Student: How does a binder grip a site where an exposed strand, with backbone groups needing hydrogen bonds, lies beside greasy side chains and charged ones? The target is a MoaD/ThiS family protein from TACK group archaea, and the binder is a nanobody, numbered sequentially along its chain.

Target: MKEIKVRIYPDLKNVMVIEVNTLSVKEVLETLKDVLKLQGQYVIVKNGKILGDEEYISNHDEITLVPVIEGG

Starting nanobody: QVQLVESGGGSVQAGGSLRLSCVASGDTFSLQMMGWFRQAPGKEREGVAALMVGNNIEYYADSVKGRFTVSLDNAKNTVYLQMNSLKPEDTALYYCAASDTVTYRWHRPEAYDYWGQGTQVTVSA

In silico complex, binder last:
Amino acid sequence: MKEIKVRIYPDLKNVMVIEVNTLSVKEVLETLKDVLKLQGQYVIVKNGKILGDEEYISNHDEITLVPVIEGG
Amino acid sequence: QVQLVESGGGSVQAGGSLRLSCVASGDTFSLQMMGWFRQAPGKEREGVAALMVGNNIEYYADSVKGRFTVSLDNAKNTVYLQMNSLKPEDTALYYCAASDTVTYRWHRPEAYDYWGQGTQVTVSA
Repeated sequence: MKEIKVRIYPDLKNVMVIEVNTLSVKEVLETLKDVLKLQGQYVIVKNGKILGDEEYISNHDEITLVPVIEGG
Repeated sequence: QVQLVESGGGSVQAGGSLRLSCVASGDTFSLQMMGWFRQAPGKEREGVAALMVGNNIEYYADSVKGRFTVSLDNAKNTVYLQMNSLKPEDTALYYCAASDTVTYRWHRPEAYDYWGQGTQVTVSA
């Protein structure tokens, strides 16, 4: 079973343990948007770095979802 | 260890309503999802509704959307299933389930660690 620890910016004190099917960043984002019913666009941040769609995370990683806000 | 006990089942005519309750006891602090399943005779157990503990995200099977509502009373460690506009096809044994992990597979029995023994709901035409 693959699971990760997830926070959603700006609520960094609330950590969720979430089962995922794969560890690719692209598919993890799709899964998390569905499970958490998120609207809009998000990026995965791990260890202070934004991860690209082609990257992978590891089982038991801790990540943060950060909304991409289109603003002026 | 978590124990789940369902109640509130019974017989009702089509169009009626029932409210199921599931009381959780034991080591409930680790629970992250709670849900309701049902199994009619000769069918597989299917997910009906679920909720994520703490943030009120709710999940529903298409067959019950708009008719059923899941809710949680944290003070009583109790999850409810309000069933309105009941149909004969809703007749089944209803189970409460709980998990220590949030899952994309909320409707699959394999995603849940703890189970109740079930409460019967019978809907007559």

Tutor: It has to satisfy the polar groups while covering the nonpolar surface. Initially, the binder's CDR3 pairs with the target strand at Val17 and Glu19, while CDR2 lies against target Val35, Leu36 and Lys37 at a helix end. All structures and binding effects here, however believable, are computed rather than measured.

Student: Each step mutates the parent sequence, the best binder so far. The first is p.Gln32Leu in CDR1, where glutamine grazes target Met16 and Val17. What is the expected effect?

Tutor: It is expected to diminish binding. The variant cannot be placed reliably. Despite the greasy neighbours, glutamine's polar amide may be useful here.

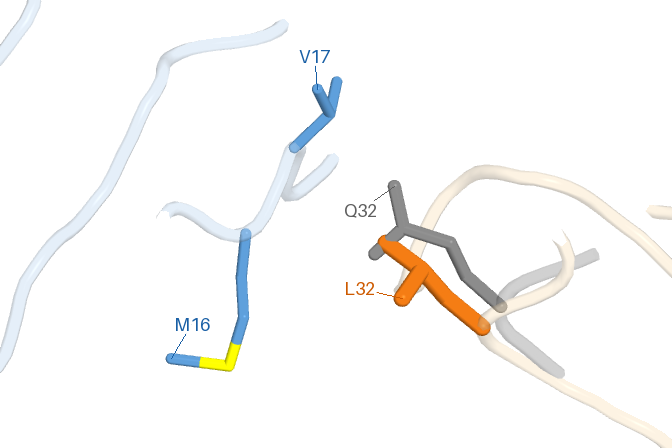
Binder p.Gln32Leu beside target Met16 and Val17, with the old side chain gray, the new one orange and target residues blue. Throughout, dashed lines are the polar contacts of just the one model drawn; a bond that most other predictions lack is treated as absent in the text.

Student: Next come p.Tyr59His and p.Tyr104Ile together. Binder Tyr59, in CDR2, hydrogen-bonds to the target's Val35 backbone and touches its Lys37; binder Tyr104, in CDR3, covers target Glu19, Val20, Asn21 and Thr31. Better or worse?

Tutor: Far worse than the parent sequence, by prediction. No dependable complex emerges. Two sets of contacts change at once, so neither mutation can be singled out.

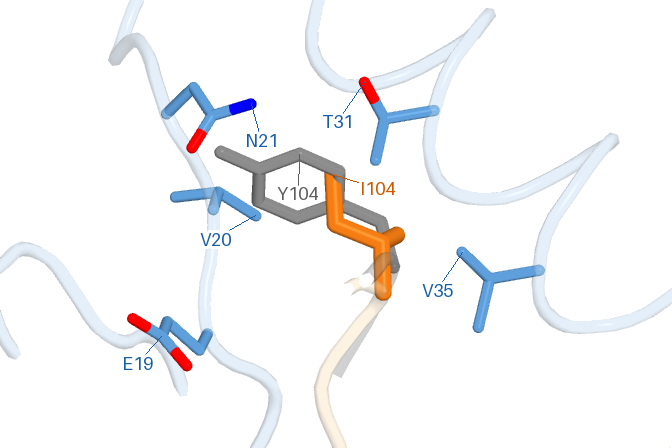
Binder p.Tyr104Ile with target Glu19, Val20, Asn21, Thr31 and Val35.

Student: Binder Val102 in CDR3 pairs its backbone with target Val17 and Glu19 and rests against target Ile18. Could p.Val102Ile weaken the interaction?

Tutor: Unlikely; it is predicted to strengthen it, and joins the parent sequence. Isoleucine keeps those contacts and reaches target Met16, while binder Met52 gains target Val35. The extra carbon probably fills nonpolar space, with the same strand-friendly branching.

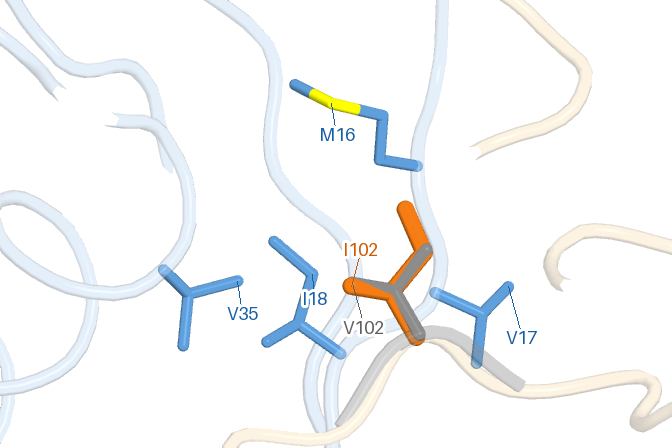
Binder p.Val102Ile with target Met16, Val17, Ile18 and Val35.

Student: Does p.Tyr104Asn, replacing the ring over target Glu19 to Asn21 and Thr31, tend to improve or spoil binding?

Tutor: It tends to spoil it badly in the predictions, leaving no trustworthy pose. A short polar amide may be a poor substitute for the ring's nonpolar surface.

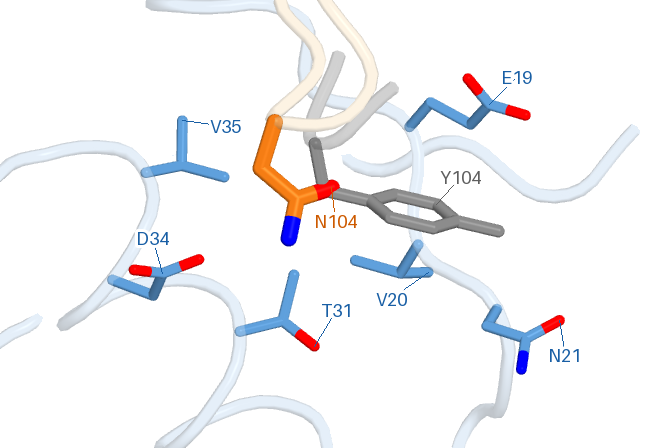
Binder p.Tyr104Asn, laid onto the earlier design's pose, with target Glu19, Val20, Asn21, Thr31, Asp34 and Val35.

Student: Binder Thr101 in CDR3 now hydrogen-bonds to target Glu3 and lies against target Val17, Ile18 and Glu19. What should p.Thr101His do?

Tutor: It is expected to have little effect, so threonine stays. Histidine keeps target Val17 and Glu19 and trades Glu3 and Ile18 for Met1, which may roughly balance out.

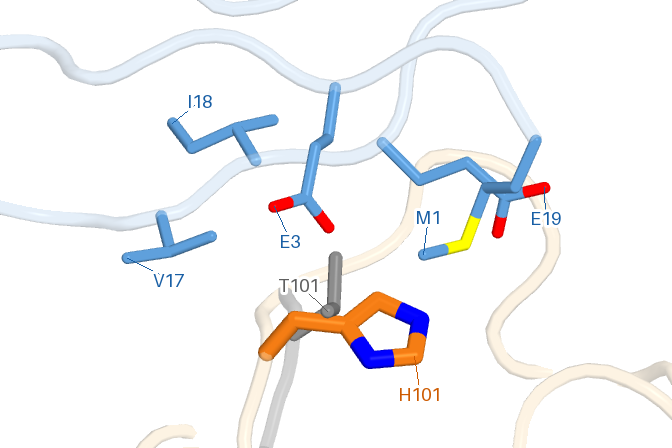
Binder p.Thr101His with target Met1, Glu3, Val17, Ile18 and Glu19.

Student: Binder Ile102 touches target Met16 and Ile18 while pairing with the strand. Would p.Ile102Thr bind better or worse?

Tutor: Much worse, as modelled, with no reliable placement. Threonine is shaped like valine, which is tolerated, so the likely trouble is its hydroxyl among greasy side chains.

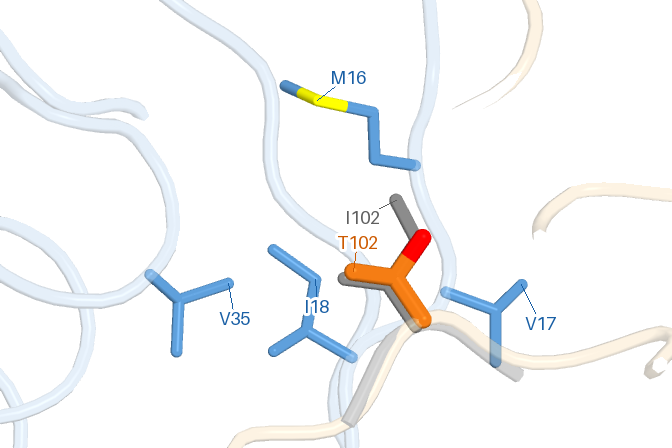
Binder p.Ile102Thr with target Met16, Val17, Ile18 and Val35.

Student: Binder Glu58 in CDR2 bonds through its backbone to target Lys37, and binder Thr101 meets target Glu3 and the strand. Could p.Glu58Arg with p.Thr101Pro weaken binding?

Tutor: Yes, severe weakening is predicted, and the pose becomes uncertain. Arginine might be repelled by the target's lysine, or proline might distort the paired segment; this step cannot separate them.

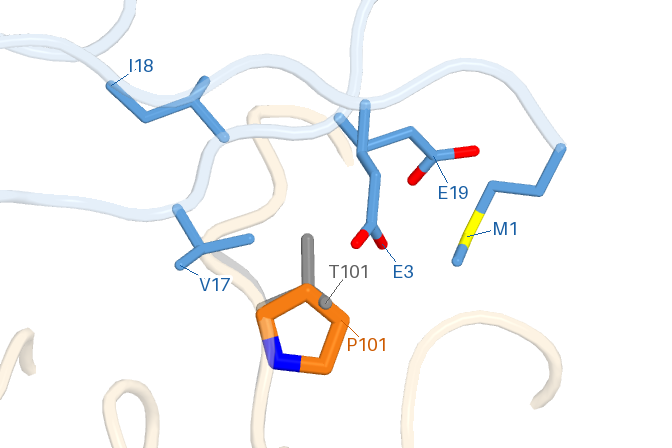
Binder p.Thr101Pro, laid onto the earlier design's pose, with target Met1, Glu3, Val17, Ile18 and Glu19.

Student: Does p.Tyr104Val, again replacing the ring over target Glu19 to Asn21 and Thr31, help or harm?

Tutor: It is predicted to harm binding greatly, with no convincing complex. Being nonpolar is apparently insufficient here; shape or backbone preference may matter too.

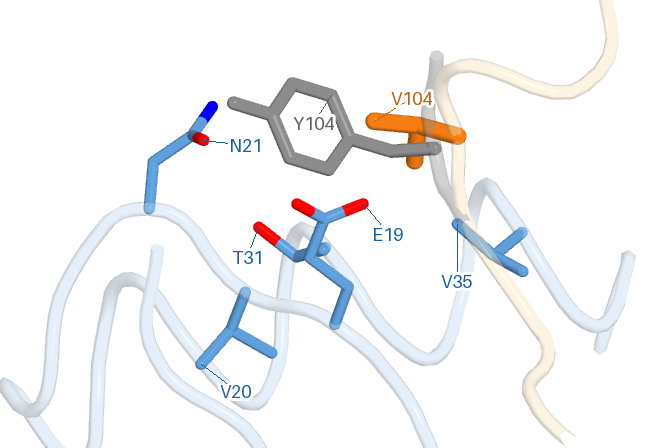
Binder p.Tyr104Val with target Glu19, Val20, Asn21, Thr31 and Val35.

Student: What is expected from p.Ile102Met with p.Thr103Ser? The isoleucine meets target Met16 and Ile18, and the neighbouring threonine hydrogen-bonds to target Glu19.

Tutor: Binding is expected to fall sharply, and no pose is dependable. Both mutations remove branching next to the backbone, which might loosen the strand pairing, but either could be responsible.

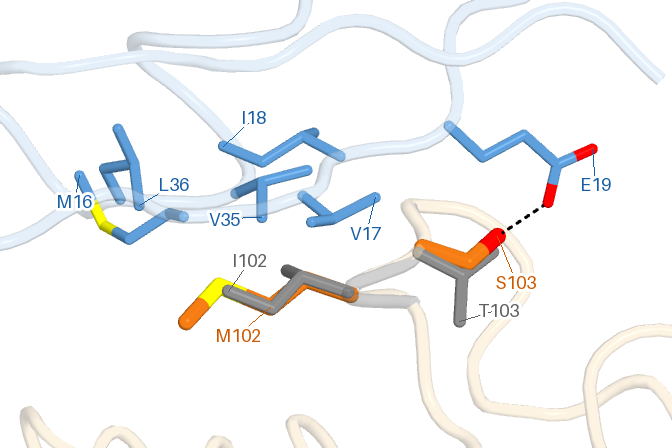
Binder p.Ile102Met and p.Thr103Ser with target Met16, Val17, Ile18, Glu19, Val35 and Leu36.

Student: And p.Thr103Ser alone, at that hydrogen bond to target Glu19: better or worse?

Tutor: Better, by prediction, and it enters the parent sequence. Serine keeps the bond and nestles against target Glu19, while binder Tyr104 gains a hydrogen bond to target Asn21. Dropping the methyl may ease the fit. This also implicates methionine in the previous step.

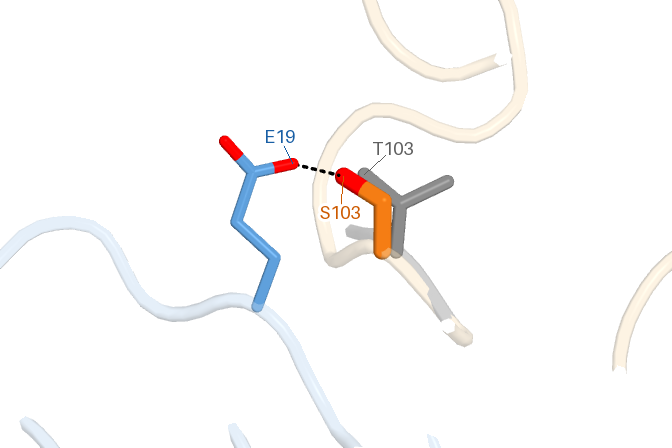
Binder p.Thr103Ser with target Glu19.

Student: Binder Gly54 in CDR2 has no consistent contact. Binder Tyr104 covers its usual patch, bonding to target Asn21 and, backbone to backbone, to target Glu19. Could p.Gly54Val with p.Tyr104Pro weaken binding?

Tutor: Unlikely; the pair is predicted to strengthen it, and both are carried forward. Valine reaches target Asn14 and Met16, and proline touches target Glu19 and Val35, without tyrosine's hydrogen bonds. Binder Gln32 gains a bond to the target's Val15 backbone, while binder Ser103 loses its snug fit against target Glu19 and binder Arg105 its salt bridge there. New nonpolar contact and a stiffer loop may outweigh the losses, though neither mutation can take the credit alone.

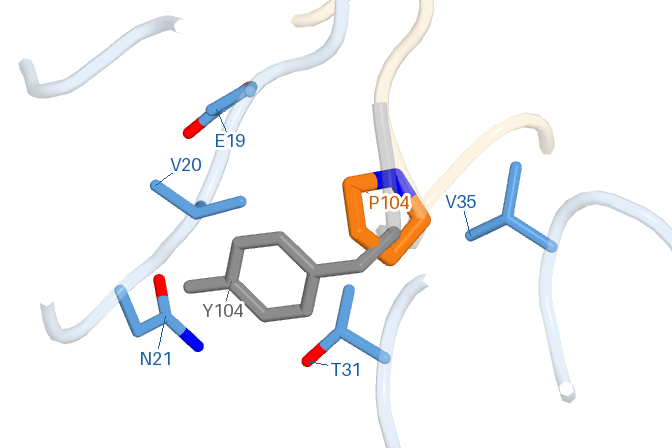
Binder p.Tyr104Pro with target Glu19, Val20, Asn21, Thr31 and Val35.

Student: Binder Ile57 in CDR2 leans on target Leu36 and Lys37; binder His107 in CDR3 makes no lasting contact. Does p.Ile57Val with p.His107Pro tend to improve or spoil binding?

Tutor: It tends to spoil it markedly in the models. Valine loses target Leu36, and proline makes no steady contact. The binder's Arg105 salt bridge returns, but its Gln32 bond to target Val15 goes. Either shorter reach or an altered loop could be the cause.

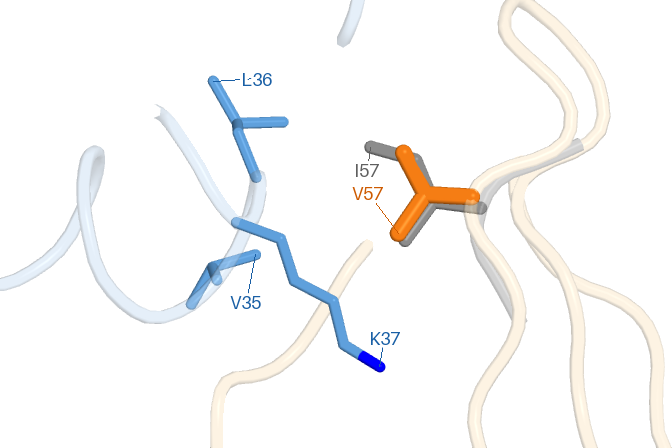
Binder p.Ile57Val with target Val35, Leu36 and Lys37.

Student: What is the expected effect of p.Ile57Tyr, at the same contact with target Leu36 and Lys37?

Tutor: It is expected to diminish binding greatly. Tyrosine keeps only target Lys37. Binder Asn55 bonds to the target's Leu36 backbone, and binder Ser103 and Arg105 regain their contacts with target Glu19. However, binder Gln32 loses its bond to target Val15 and its fit against Val17, and binder Val54 leaves target Asn14. The bulky ring probably shifts the whole binder.

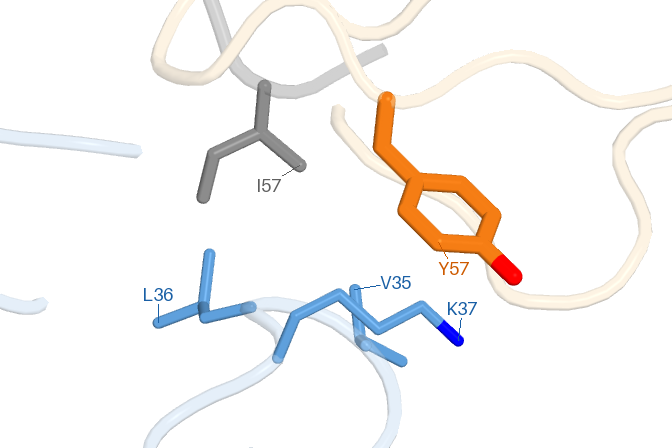
Binder p.Ile57Tyr with target Val35, Leu36 and Lys37.

Student: Binder Asp100 in CDR3 only brushes target Val17. Would p.Asp100Arg bind better or worse?

Tutor: Neither; it is predicted to be about the same, so aspartate stays. Arginine is just as peripheral, which may explain why reversing the charge matters little, although binder Ser103 loses its bond to target Glu19.

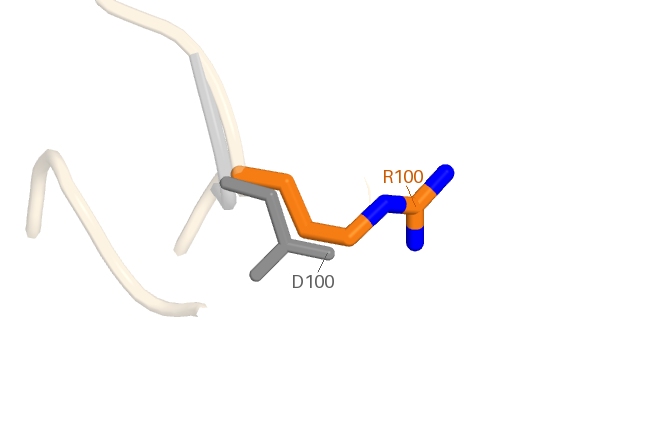
Binder p.Asp100Arg, with no target residue close enough to be drawn.

Student: Could p.Ser103Thr, at the hydrogen bond to target Glu19, weaken the current parent sequence?

Tutor: Yes, the predicted loss is large. Threonine keeps the bond and presses against target Glu19, but binder Pro104 loses contact with that residue. The methyl may crowd this spot, consistent with the earlier preference for serine.

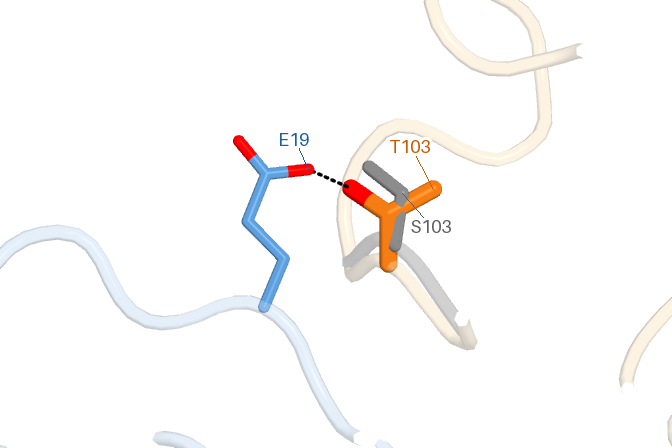
Binder p.Ser103Thr with target Glu19.

Student: Binder Val54 sits against target Asn14 and Met16. Does p.Val54Pro improve or spoil binding?

Tutor: It seems to do neither in the predictions, so valine remains. Proline touches target Met16 and bonds through its backbone to target Asn14, and binder Met52 also reaches that methionine. Either compact nonpolar residue appears to serve.

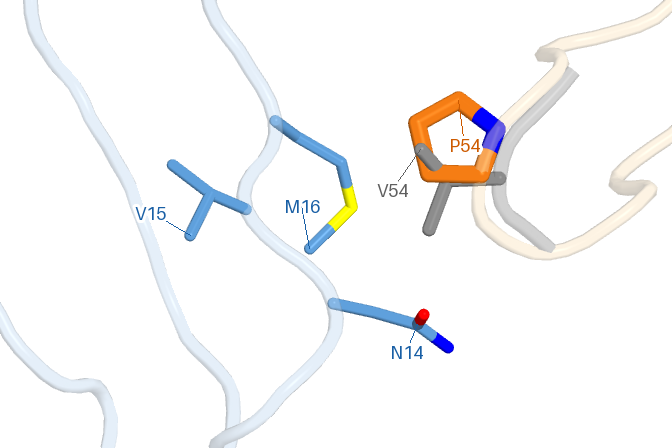
Binder p.Val54Pro with target Asn14, Val15 and Met16.

Student: Binder Gln32 now hydrogen-bonds to the backbone of target Val15 and Val17 and lies against target Met16 and Val17. What should p.Gln32Lys do?

Tutor: It is expected to reduce binding drastically, leaving no credible pose. An amide both donates and accepts hydrogen bonds, which suits a strand edge. Lysine only donates, and burying its charge is probably costly.

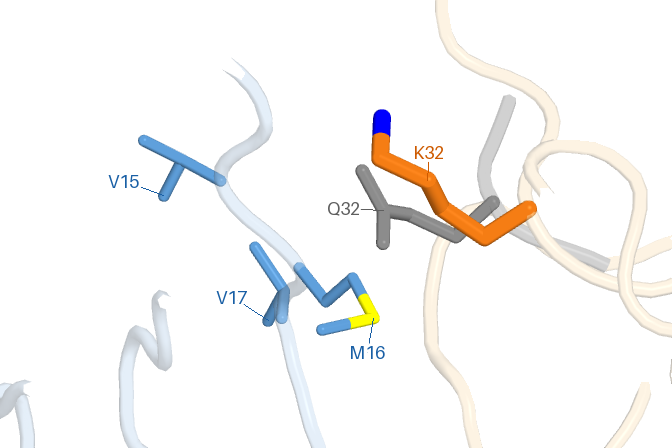
Binder p.Gln32Lys with target Val15, Met16 and Val17.

Student: Would p.Gln32Ile with p.Tyr59Thr be better or worse? The glutamine bonds to that same strand edge, and the tyrosine bonds to the target's Val35 backbone beside its Lys37.

Tutor: Far worse, as computed, with no reliable complex. Isoleucine cannot replace the amide's bonds, and threonine probably falls short of the helix, but their separate shares are unknown.

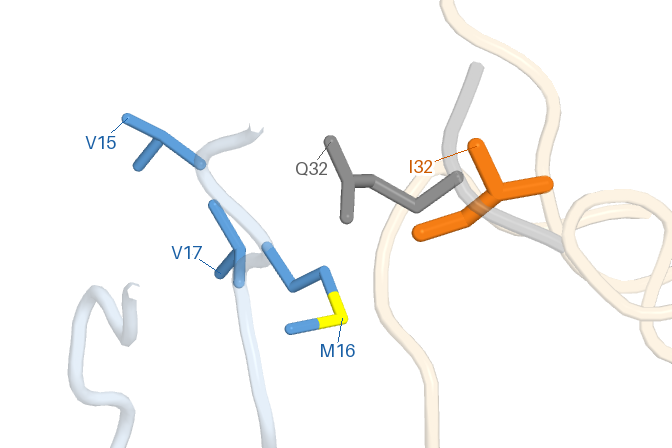
Binder p.Gln32Ile with target Val15, Met16 and Val17.

Student: Which design is best overall?

Tutor: The one carrying p.Gly54Val, p.Val102Ile, p.Thr103Ser and p.Tyr104Pro. It is predicted to bind far better than the starting nanobody, with a confidently modelled interface.

Final nanobody: QVQLVESGGGSVQAGGSLRLSCVASGDTFSLQMMGWFRQAPGKEREGVAALMVVNNIEYYADSVKGRFTVSLDNAKNTVYLQMNSLKPEDTALYYCAASDTISPRWHRPEAYDYWGQGTQVTVSA

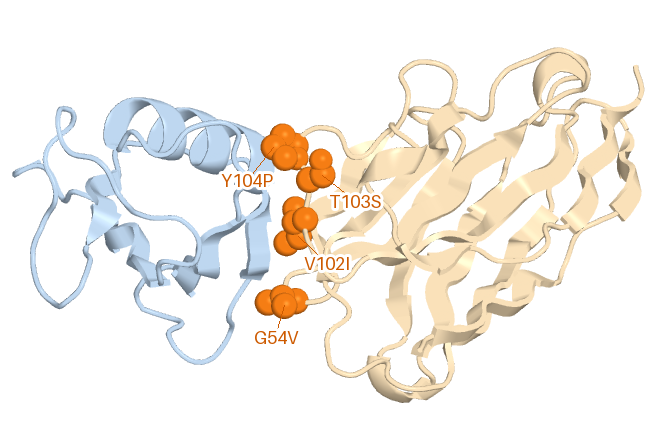
The final complex, with the target pale blue, the binder pale orange and side chains that differ from the start as orange spheres.

Student: What does this target want from a binder?

Tutor: Along the target's strand, the predictions favor backbone pairing from binder position 102, with isoleucine against target Met16 and Ile18. They also favor glutamine at binder 32 for the exposed backbone, and serine's small hydroxyl at binder 103 for target Glu19. Valine or proline at binder 54 covers target Met16, and proline at binder 104 is supported only in combination with that change.

At the helix end, they favor isoleucine at binder 57 against target Leu36, supported by binder Met52, Glu58 and Tyr59, though those three are never varied alone. Binder positions 100 and 101 tolerate arginine and histidine respectively, and the binder's Arg105 salt bridge appears dispensable.

The predictions argue against leucine or lysine at binder 32, tyrosine at 57, threonine and probably methionine at 102, threonine at 103, and asparagine or valine at 104.